Designing a nanobody against a ketosteroid isomerase-like protein

The target is a ketosteroid isomerase-like protein from Salinibacter ruber, and the binder is a 122-residue nanobody.

Target sequence: MAFSVFLVGASSTQAQPATQAQPATQAQSREHAQAEARATEDRRAVKDTIRSFFDALSAFDFRKVRALAAEDFTAIEDGTVLGLEKFVGAGQKLKKKGANLTYNLSDVEATVEGNVAWLVHKNSGVAETETRRQEIDWTESFVLRKEAGGWKVAMLHSTVKRRQW

Starting nanobody: QVQLAESGGGLVQAGGSLRLSCAASGRIDDFNPIGWFRQAPGKERDFVAGIYVLFDNTYYADSVKGRFTITRDNYKNTLYLQMDSLKPEDTAVYYCKGLIWDPKTRREYGVWGQGTLVTVSS

Here is the predicted structure of the unmutated complex.
Amino acid sequence: MAFSVFLVGASSTQAQPATQAQPATQAQSREHAQAEARATEDRRAVKDTIRSFFDALSAFDFRKVRALAAEDFTAIEDGTVLGLEKFVGAGQKLKKKGANLTYNLSDVEATVEGNVAWLVHKNSGVAETETRRQEIDWTESFVLRKEAGGWKVAMLHSTVKRRQW
Amino acid sequence: QVQLAESGGGLVQAGGSLRLSCAASGRIDDFNPIGWFRQAPGKERDFVAGIYVLFDNTYYADSVKGRFTITRDNYKNTLYLQMDSLKPEDTAVYYCKGLIWDPKTRREYGVWGQGTLVTVSS
Repeated sequence: MAFSVFLVGASSTQAQPATQAQPATQAQSREHAQAEARATEDRRAVKDTIRSFFDALSAFDFRKVRALAAEDFTAIEDGTVLGLEKFVGAGQKLKKKGANLTYNLSDVEATVEGNVAWLVHKNSGVAETETRRQEIDWTESFVLRKEAGGWKVAMLHSTVKRRQW
Repeated sequence: QVQLAESGGGLVQAGGSLRLSCAASGRIDDFNPIGWFRQAPGKERDFVAGIYVLFDNTYYADSVKGRFTITRDNYKNTLYLQMDSLKPEDTAVYYCKGLIWDPKTRREYGVWGQGTLVTVSS
């Protein structure tokens, strides 16, 4: 006889009151609700961080751009890898040319796992000077880390969405 | 009106290289974007490579990535296309094109060059 089934410790005592089982179930429900609230707040904070990053770029507020960037910030634009200062340098060149910048962010999707997040969006950008105008569409992805002072942008990757011209 | 003129086309064997030039009669920096198109026999004009001046950005058609390099020289007012590892399917008339923005009328208009023939023999 190769198989035996043991009912170890099984007792035909009455079912425990629902109240005694409910404290553990209620604690699990509260923990889940708290985790969902934290995740929702973190997704909002991540989206707000990316909006602030582009608002700072539009305003040429490079002090704020640096403040929103992680120490190891990396940007990848069309196969070129840039550190923070080279990325800011590109913005400084646009400011020197007298450009007005507008970024329209849409289709924003953010995912948060602990202190790390990733975000994807579409960005419809316009730069305009007295004599030139440029419209470009990007699809962009980001990695963010939560630090003591809030979420920081650690990586930006931009892909140009081709337009006919 | 500012004009664009291509040169540097010719016959080359597969695997070879050519550099095309596009000279502007005025400031090349006034074009945004500016780039290259090509038209193979019996086909429509297709995008090859382009430069945006404000958001300093270059991009390429998938068929030429890694083989072609677009550059510009604002001092000489010339756009270049360096074409390496040429294939017979690169045979086409190559056109340079740029867009000019007129802020008074808020209109863009295109300027085309006359074209330069590139023939890649197998």

The site on the target combines helix residues Leu94 and Lys97, strand residues including Ala127, Gln134, Ile136 and Trp138, a loop from Thr129 to Arg132, and a tail ending in Trp165. Numbering is sequential along each chain and follows no antibody scheme. All structures and binding outcomes here are computed, and none is measured. Each variant is built on the running best, initially the starting nanobody.

Q: Binder Gly35, in CDR1, only grazes target Trp165. How does G35P compare with the running best in predicted affinity?

A: It falls short and is dropped. Proline rests against Trp165, but binder Asn32, Phe47 and Tyr52 lose packing on target Gln134, Arg162 and Ile136, respectively. Its rigid ring may distort the backbone that supports these neighbours.

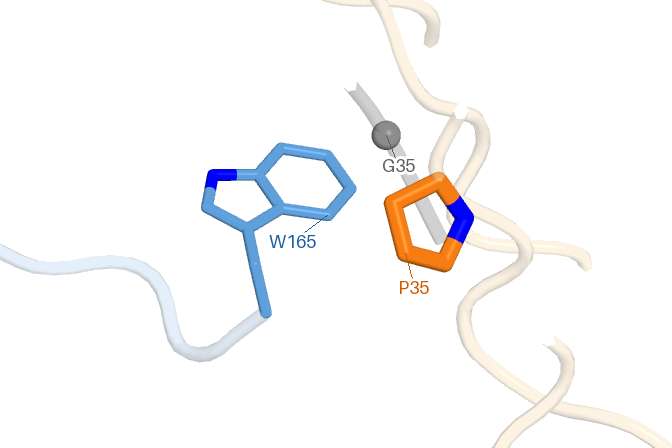
G35P beside target Trp165, with the old side chain gray, the new one orange and the target blue. Each close-up shows one of several predicted models, with close polar atoms joined by dashes; the description keeps to bonds found in a majority of the models.

Q: Binder Trp101, in CDR3, lies against target Arg132 and Arg133. Briefly, what does W101N do to binding?

A: It impairs predicted binding, so tryptophan stays. Asparagine reaches only Arg133. A broad aromatic ring probably suits these long, positive side chains better than a small amide does.

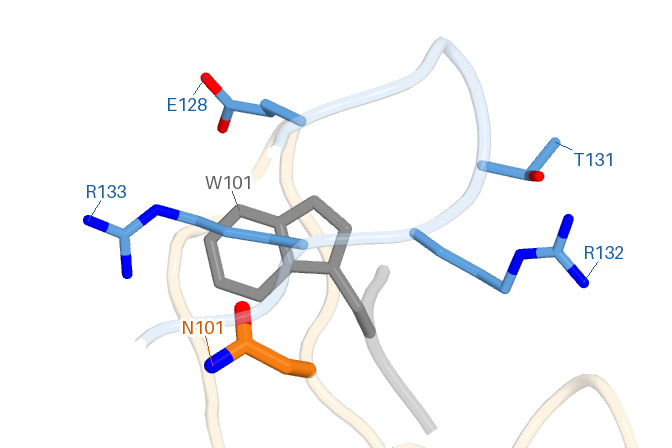
W101N with target Glu128, Thr131, Arg132 and Arg133.

Q: In CDR2, binder Gly50 brushes target Trp165, while Tyr59 hydrogen-bonds to it and leans on target Arg162. Does the G50M, Y59D variant hold on more tightly?

A: Seemingly not; its modelled grip stays similar, and neither mutation is kept. Methionine meets Trp165 and aspartate forms a salt bridge with Arg162, gains that may only offset the lost tyrosine contacts.

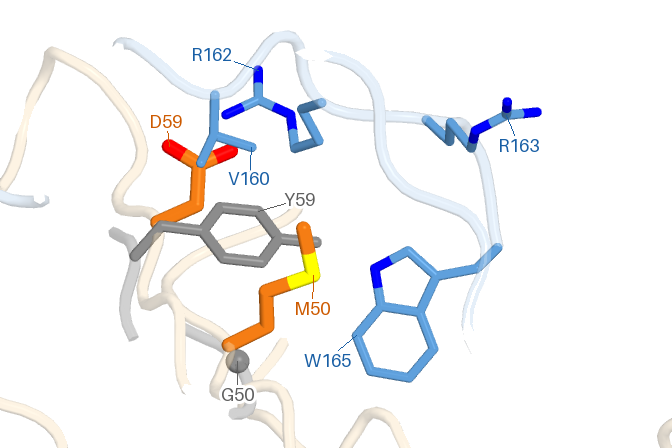
G50M and Y59D with target Val160, Arg162, Arg163 and Trp165.

Q: In CDR3, binder Leu99 sits against target Trp165, and Pro103 just reaches target Glu130. Can you tell me whether L99F with P103L improves or worsens binding?

A: The pair worsens predicted binding and is discarded. Phenylalanine still meets Trp165, and the new leucine contacts target Glu130 and Thr131, but binder Lys97 loses its hydrogen bond to the Trp165 backbone. Added bulk may shift the fit, though neither mutation can be singled out.

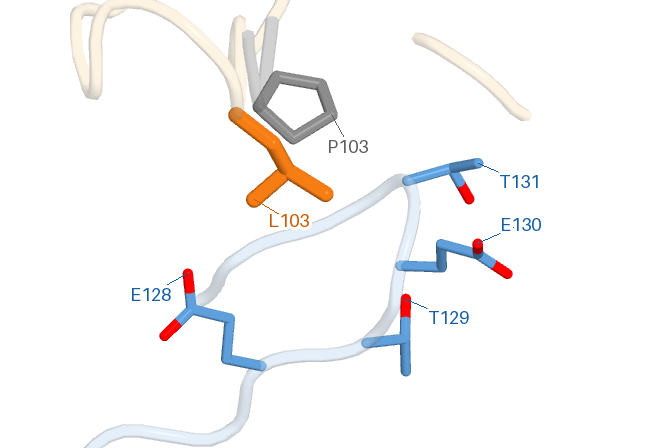
P103L beside target Glu128, Thr129, Glu130 and Thr131.

Q: Binder Tyr52, in CDR2, rests on target Gln134 and Ile136. What is your best estimate: does Y52Q strengthen, weaken or preserve binding?

A: It preserves binding, by this computed estimate, and is not adopted. Glutamine touches the same residues, suggesting that an aromatic ring is not essential here.

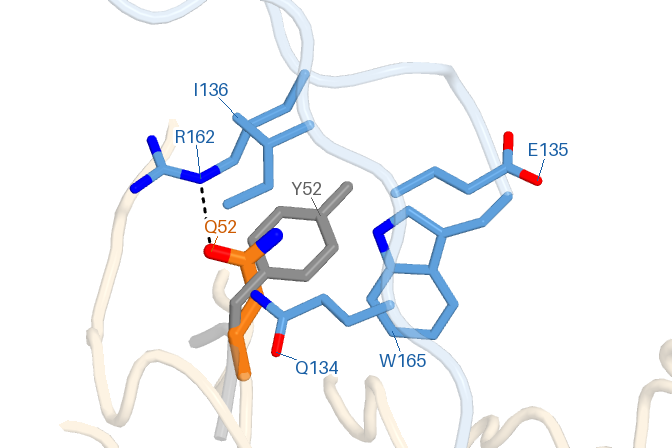
Y52Q with target Gln134, Ile136, Arg162 and Trp165.

Q: Binder Ile34, in CDR1, has little contact with target Trp165. Binder Phe55, in CDR2, nestles among target Leu94, Leu101, Tyr103, Ala127, Ile136 and Trp138, and its backbone hydrogen-bonds to target Gln134. What is the impact of I34V with F55L?

A: Predicted binding strength is essentially unaffected, and the running best stands. Valine remains peripheral, while leucine touches only Leu94, Gln134 and Ile136 and loses the backbone bond. Binder Leu54 gains a backbone hydrogen bond to target Lys97, but the contacts do not fully explain this tolerance.

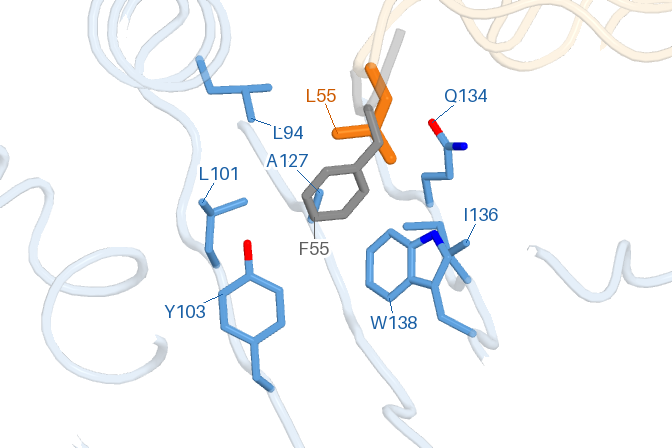
F55L among target Leu94, Leu101, Tyr103, Gln134, Ile136 and Trp138.

Q: Binder Gly98, in CDR3, scarcely meets target Trp165. How does G98S compare with the running best in predicted affinity?

A: It falls far short and is rejected. The variant cannot be placed reliably on the target, so its contacts are unknown. Possibly this position has no room for a side chain or needs glycine's backbone freedom.

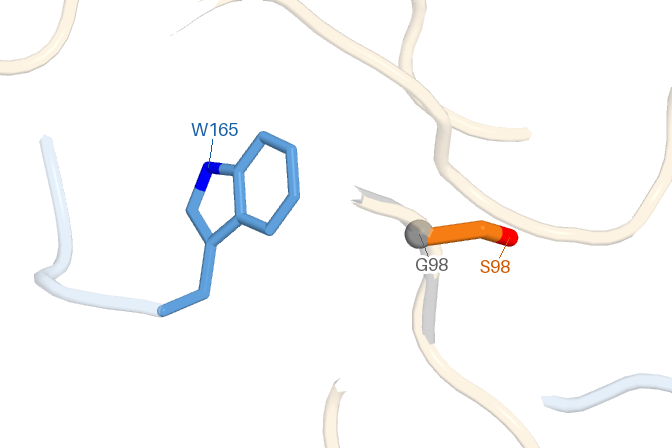
G98S laid onto the earlier design's pose, near target Trp165.

Q: Binder Gly35 grazes target Trp165, and binder Tyr59 engages both Trp165 and target Arg162. Briefly, what do G35A and Y59H together do to binding?

A: They have no clear predicted effect and are not retained. Both new side chains touch Trp165, and histidine hydrogen-bonds to target Arg163 but leaves Arg162. This looks like an even trade, with alanine apparently easier to accommodate at position 35 than proline.

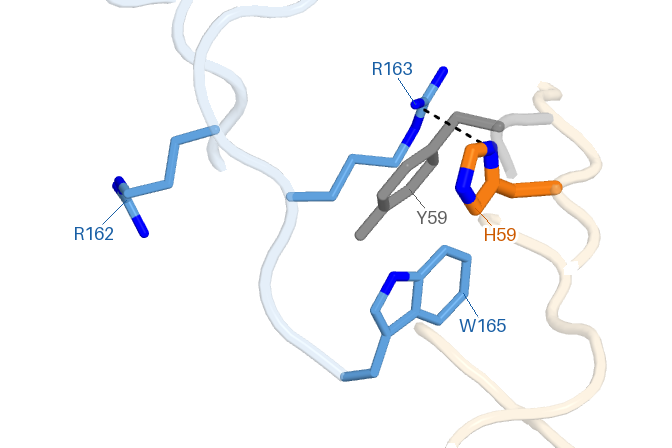
Y59H with target Arg162, Arg163 and Trp165.

Q: Binder Pro33, in CDR1, presses against target Trp165. Does the P33A variant hold on more tightly?

A: Seemingly yes, by prediction, and it becomes the running best. Alanine keeps the Trp165 contact, while binder Asn32 now hydrogen-bonds to target Gln134 through its backbone. Binder Asp29 moves its salt bridge from target Arg132 to target Lys97, and binder Arg27 no longer sits near the similarly charged Arg132. Removing proline may let CDR1 settle more comfortably.

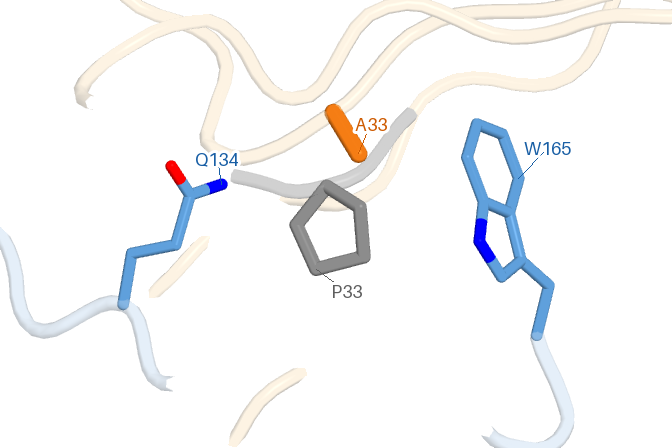
P33A with target Gln134 and Trp165.

Q: With P33A in place, binder Tyr59 lies against target Val160 and Arg162. Does Y59H alone improve or worsen binding?

A: Neither; it looks neutral in the prediction and is set aside. Histidine keeps both contacts and adds a hydrogen bond to target Asp78, so it appears to be a comparable substitute.

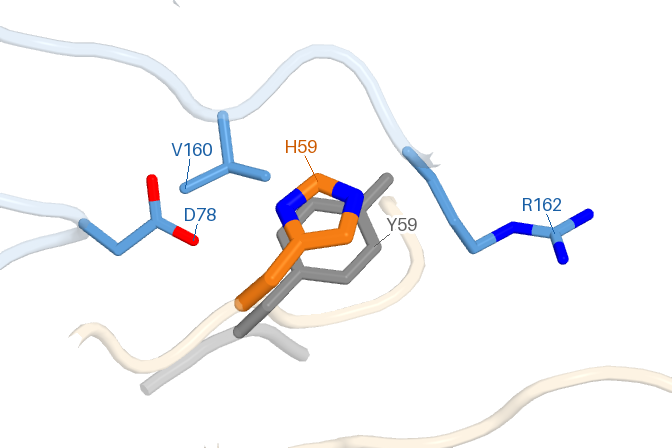
Y59H with target Asp78, Val160 and Arg162.

Q: In CDR2, binder Asn57 touches target Ile136, Trp138 and Val160, while binder Tyr59 meets target Val160 and Arg162. Would you estimate that N57V with Y59H strengthens, weakens or preserves binding?

A: The pair strengthens binding, by this computed estimate, and joins P33A in the running best. Valine contacts only Ile136, and histidine keeps tyrosine's partners. Target Lys97 gains packing from binder Leu54 and loses its salt bridge with binder Asp29. Since Y59H alone is neutral, N57V likely makes the difference, at least alongside histidine. A nonpolar side chain may suit this hydrophobic patch better than an amide that must shed water.

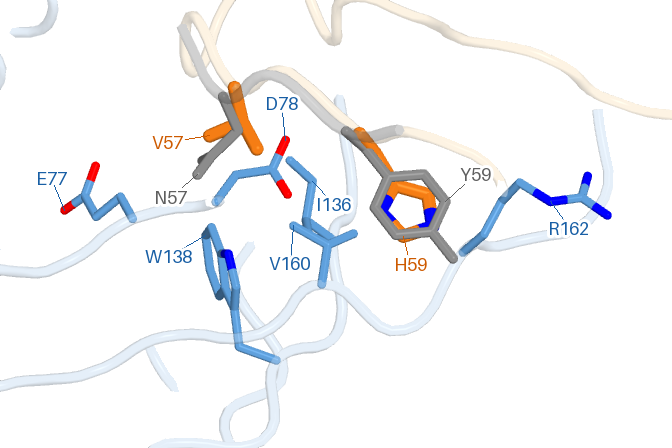
N57V and Y59H with target Asp78, Ile136, Trp138, Val160 and Arg162.

Q: Binder Phe55 now occupies a pocket that includes target Leu101, Tyr103, Gly125, Val126, Ala127, Ile136 and Trp138. What is the impact of F55Y?

A: Predicted binding strength decreases, so phenylalanine stays. Tyrosine hydrogen-bonds to the Ala127 backbone and reaches target Leu94, but loses Leu101, Tyr103, Gly125 and Val126. Its hydroxyl probably forces the ring into a poorer position in this largely nonpolar pocket.

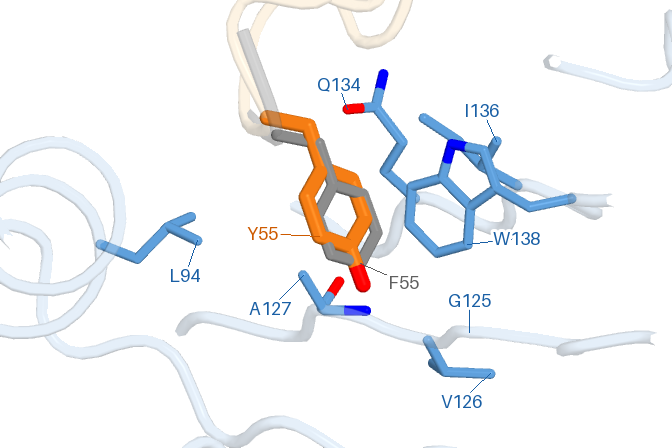
F55Y among target Leu94, Gly125, Val126, Ala127, Ile136 and Trp138.

Q: Binder Ile34 still only skims target Trp165. How does I34R compare with the running best in predicted affinity?

A: It falls short and is left out. Arginine hardly reaches Trp165 either, and hydrogen bonds are gained elsewhere, so the contacts do not explain the decline. A long, charged residue might disturb the nanobody's own packing.

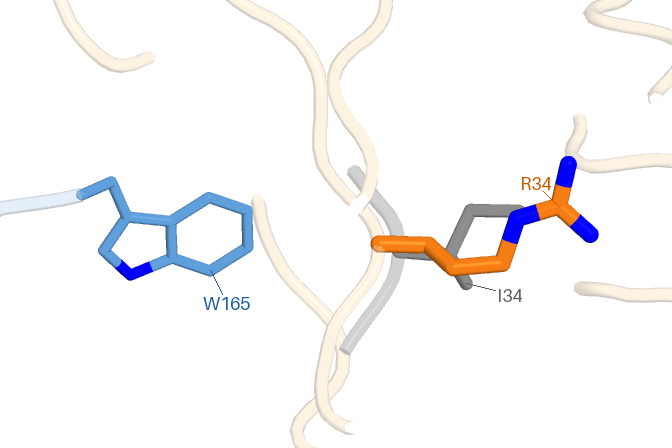
I34R near target Trp165.

Q: Binder Phe55 fills its pocket, and binder Lys97, in CDR3, hydrogen-bonds to the backbone of target Trp165. Briefly, what do F55L and K97M together do to binding?

A: They greatly impair predicted binding and are rejected. Leucine loses part of the pocket, including target Leu101 and Tyr103, and methionine touches Trp165 without the hydrogen bond. Binder Leu54 also loses its backbone bond to target Gln134. The earlier tolerance of F55L casts suspicion on K97M, but the backgrounds differ and neither mutation is tested alone.

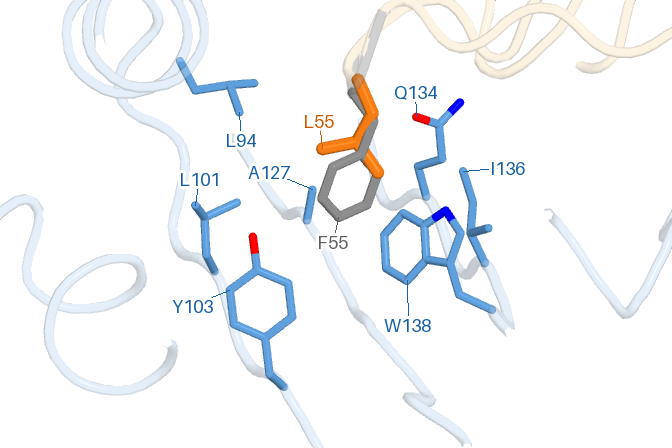
F55L with target Leu94, Leu101, Tyr103, Ala127, Ile136 and Trp138.

Q: In CDR2, the backbone of binder Val53 hydrogen-bonds to target Lys97, while binder Phe55 fills its pocket and bonds to target Gln134. Does the V53H, F55G variant hold on more tightly?

A: Seemingly not; its modelled grip loosens sharply, and the running best stands. Histidine makes hydrogen bonds with target Lys97, Arg132 and Gln134, but glycine merely brushes target Leu94. The emptied pocket is a plausible cause, although V53H may contribute.

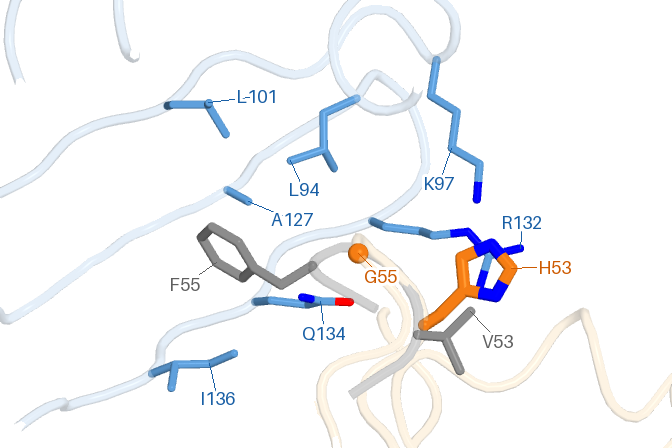
V53H and F55G with target Leu94, Lys97, Arg132, Gln134 and Ile136.

The best design overall carries P33A, N57V and Y59H. It is predicted to bind far better than the starting nanobody, and its interface is modelled with confidence.

Final nanobody: QVQLAESGGGLVQAGGSLRLSCAASGRIDDFNAIGWFRQAPGKERDFVAGIYVLFDVTHYADSVKGRFTITRDNYKNTLYLQMDSLKPEDTAVYYCKGLIWDPKTRREYGVWGQGTLVTVSS

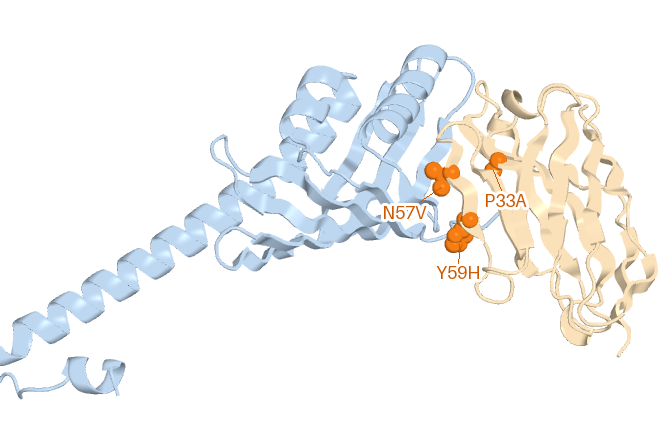
The final complex, with the target pale blue, the binder pale orange and the side chains that differ from the start as orange spheres.

The predictions favor a hydrophobic CDR2 against the target's strands. Binder Leu54 and Phe55 supply broad packing and backbone hydrogen bonds to target Gln134, and a small nonpolar residue at binder position 57 meets target Ile136. Binder position 55 appears to want nonpolar bulk, with leucine tolerated in only one setting. Positions 52 and 59 are more forgiving, accepting glutamine and histidine respectively.

Around target Trp165, the favored binder has alanine at 33, hydrophobic Phe37, Phe47 and Leu99, and Lys97 as a hydrogen-bond donor, although the two phenylalanines are never varied. Binder Trp101 offers an aromatic face to target Arg132 and Arg133.

The predictions argue against proline at binder positions 33 and 35, arginine at 34, tyrosine at 55, serine in place of Gly98 and asparagine at 101. They also disfavor the paired mutations that enlarge positions 99 and 103, empty the Phe55 pocket, or shrink Phe55 while replacing binder Lys97.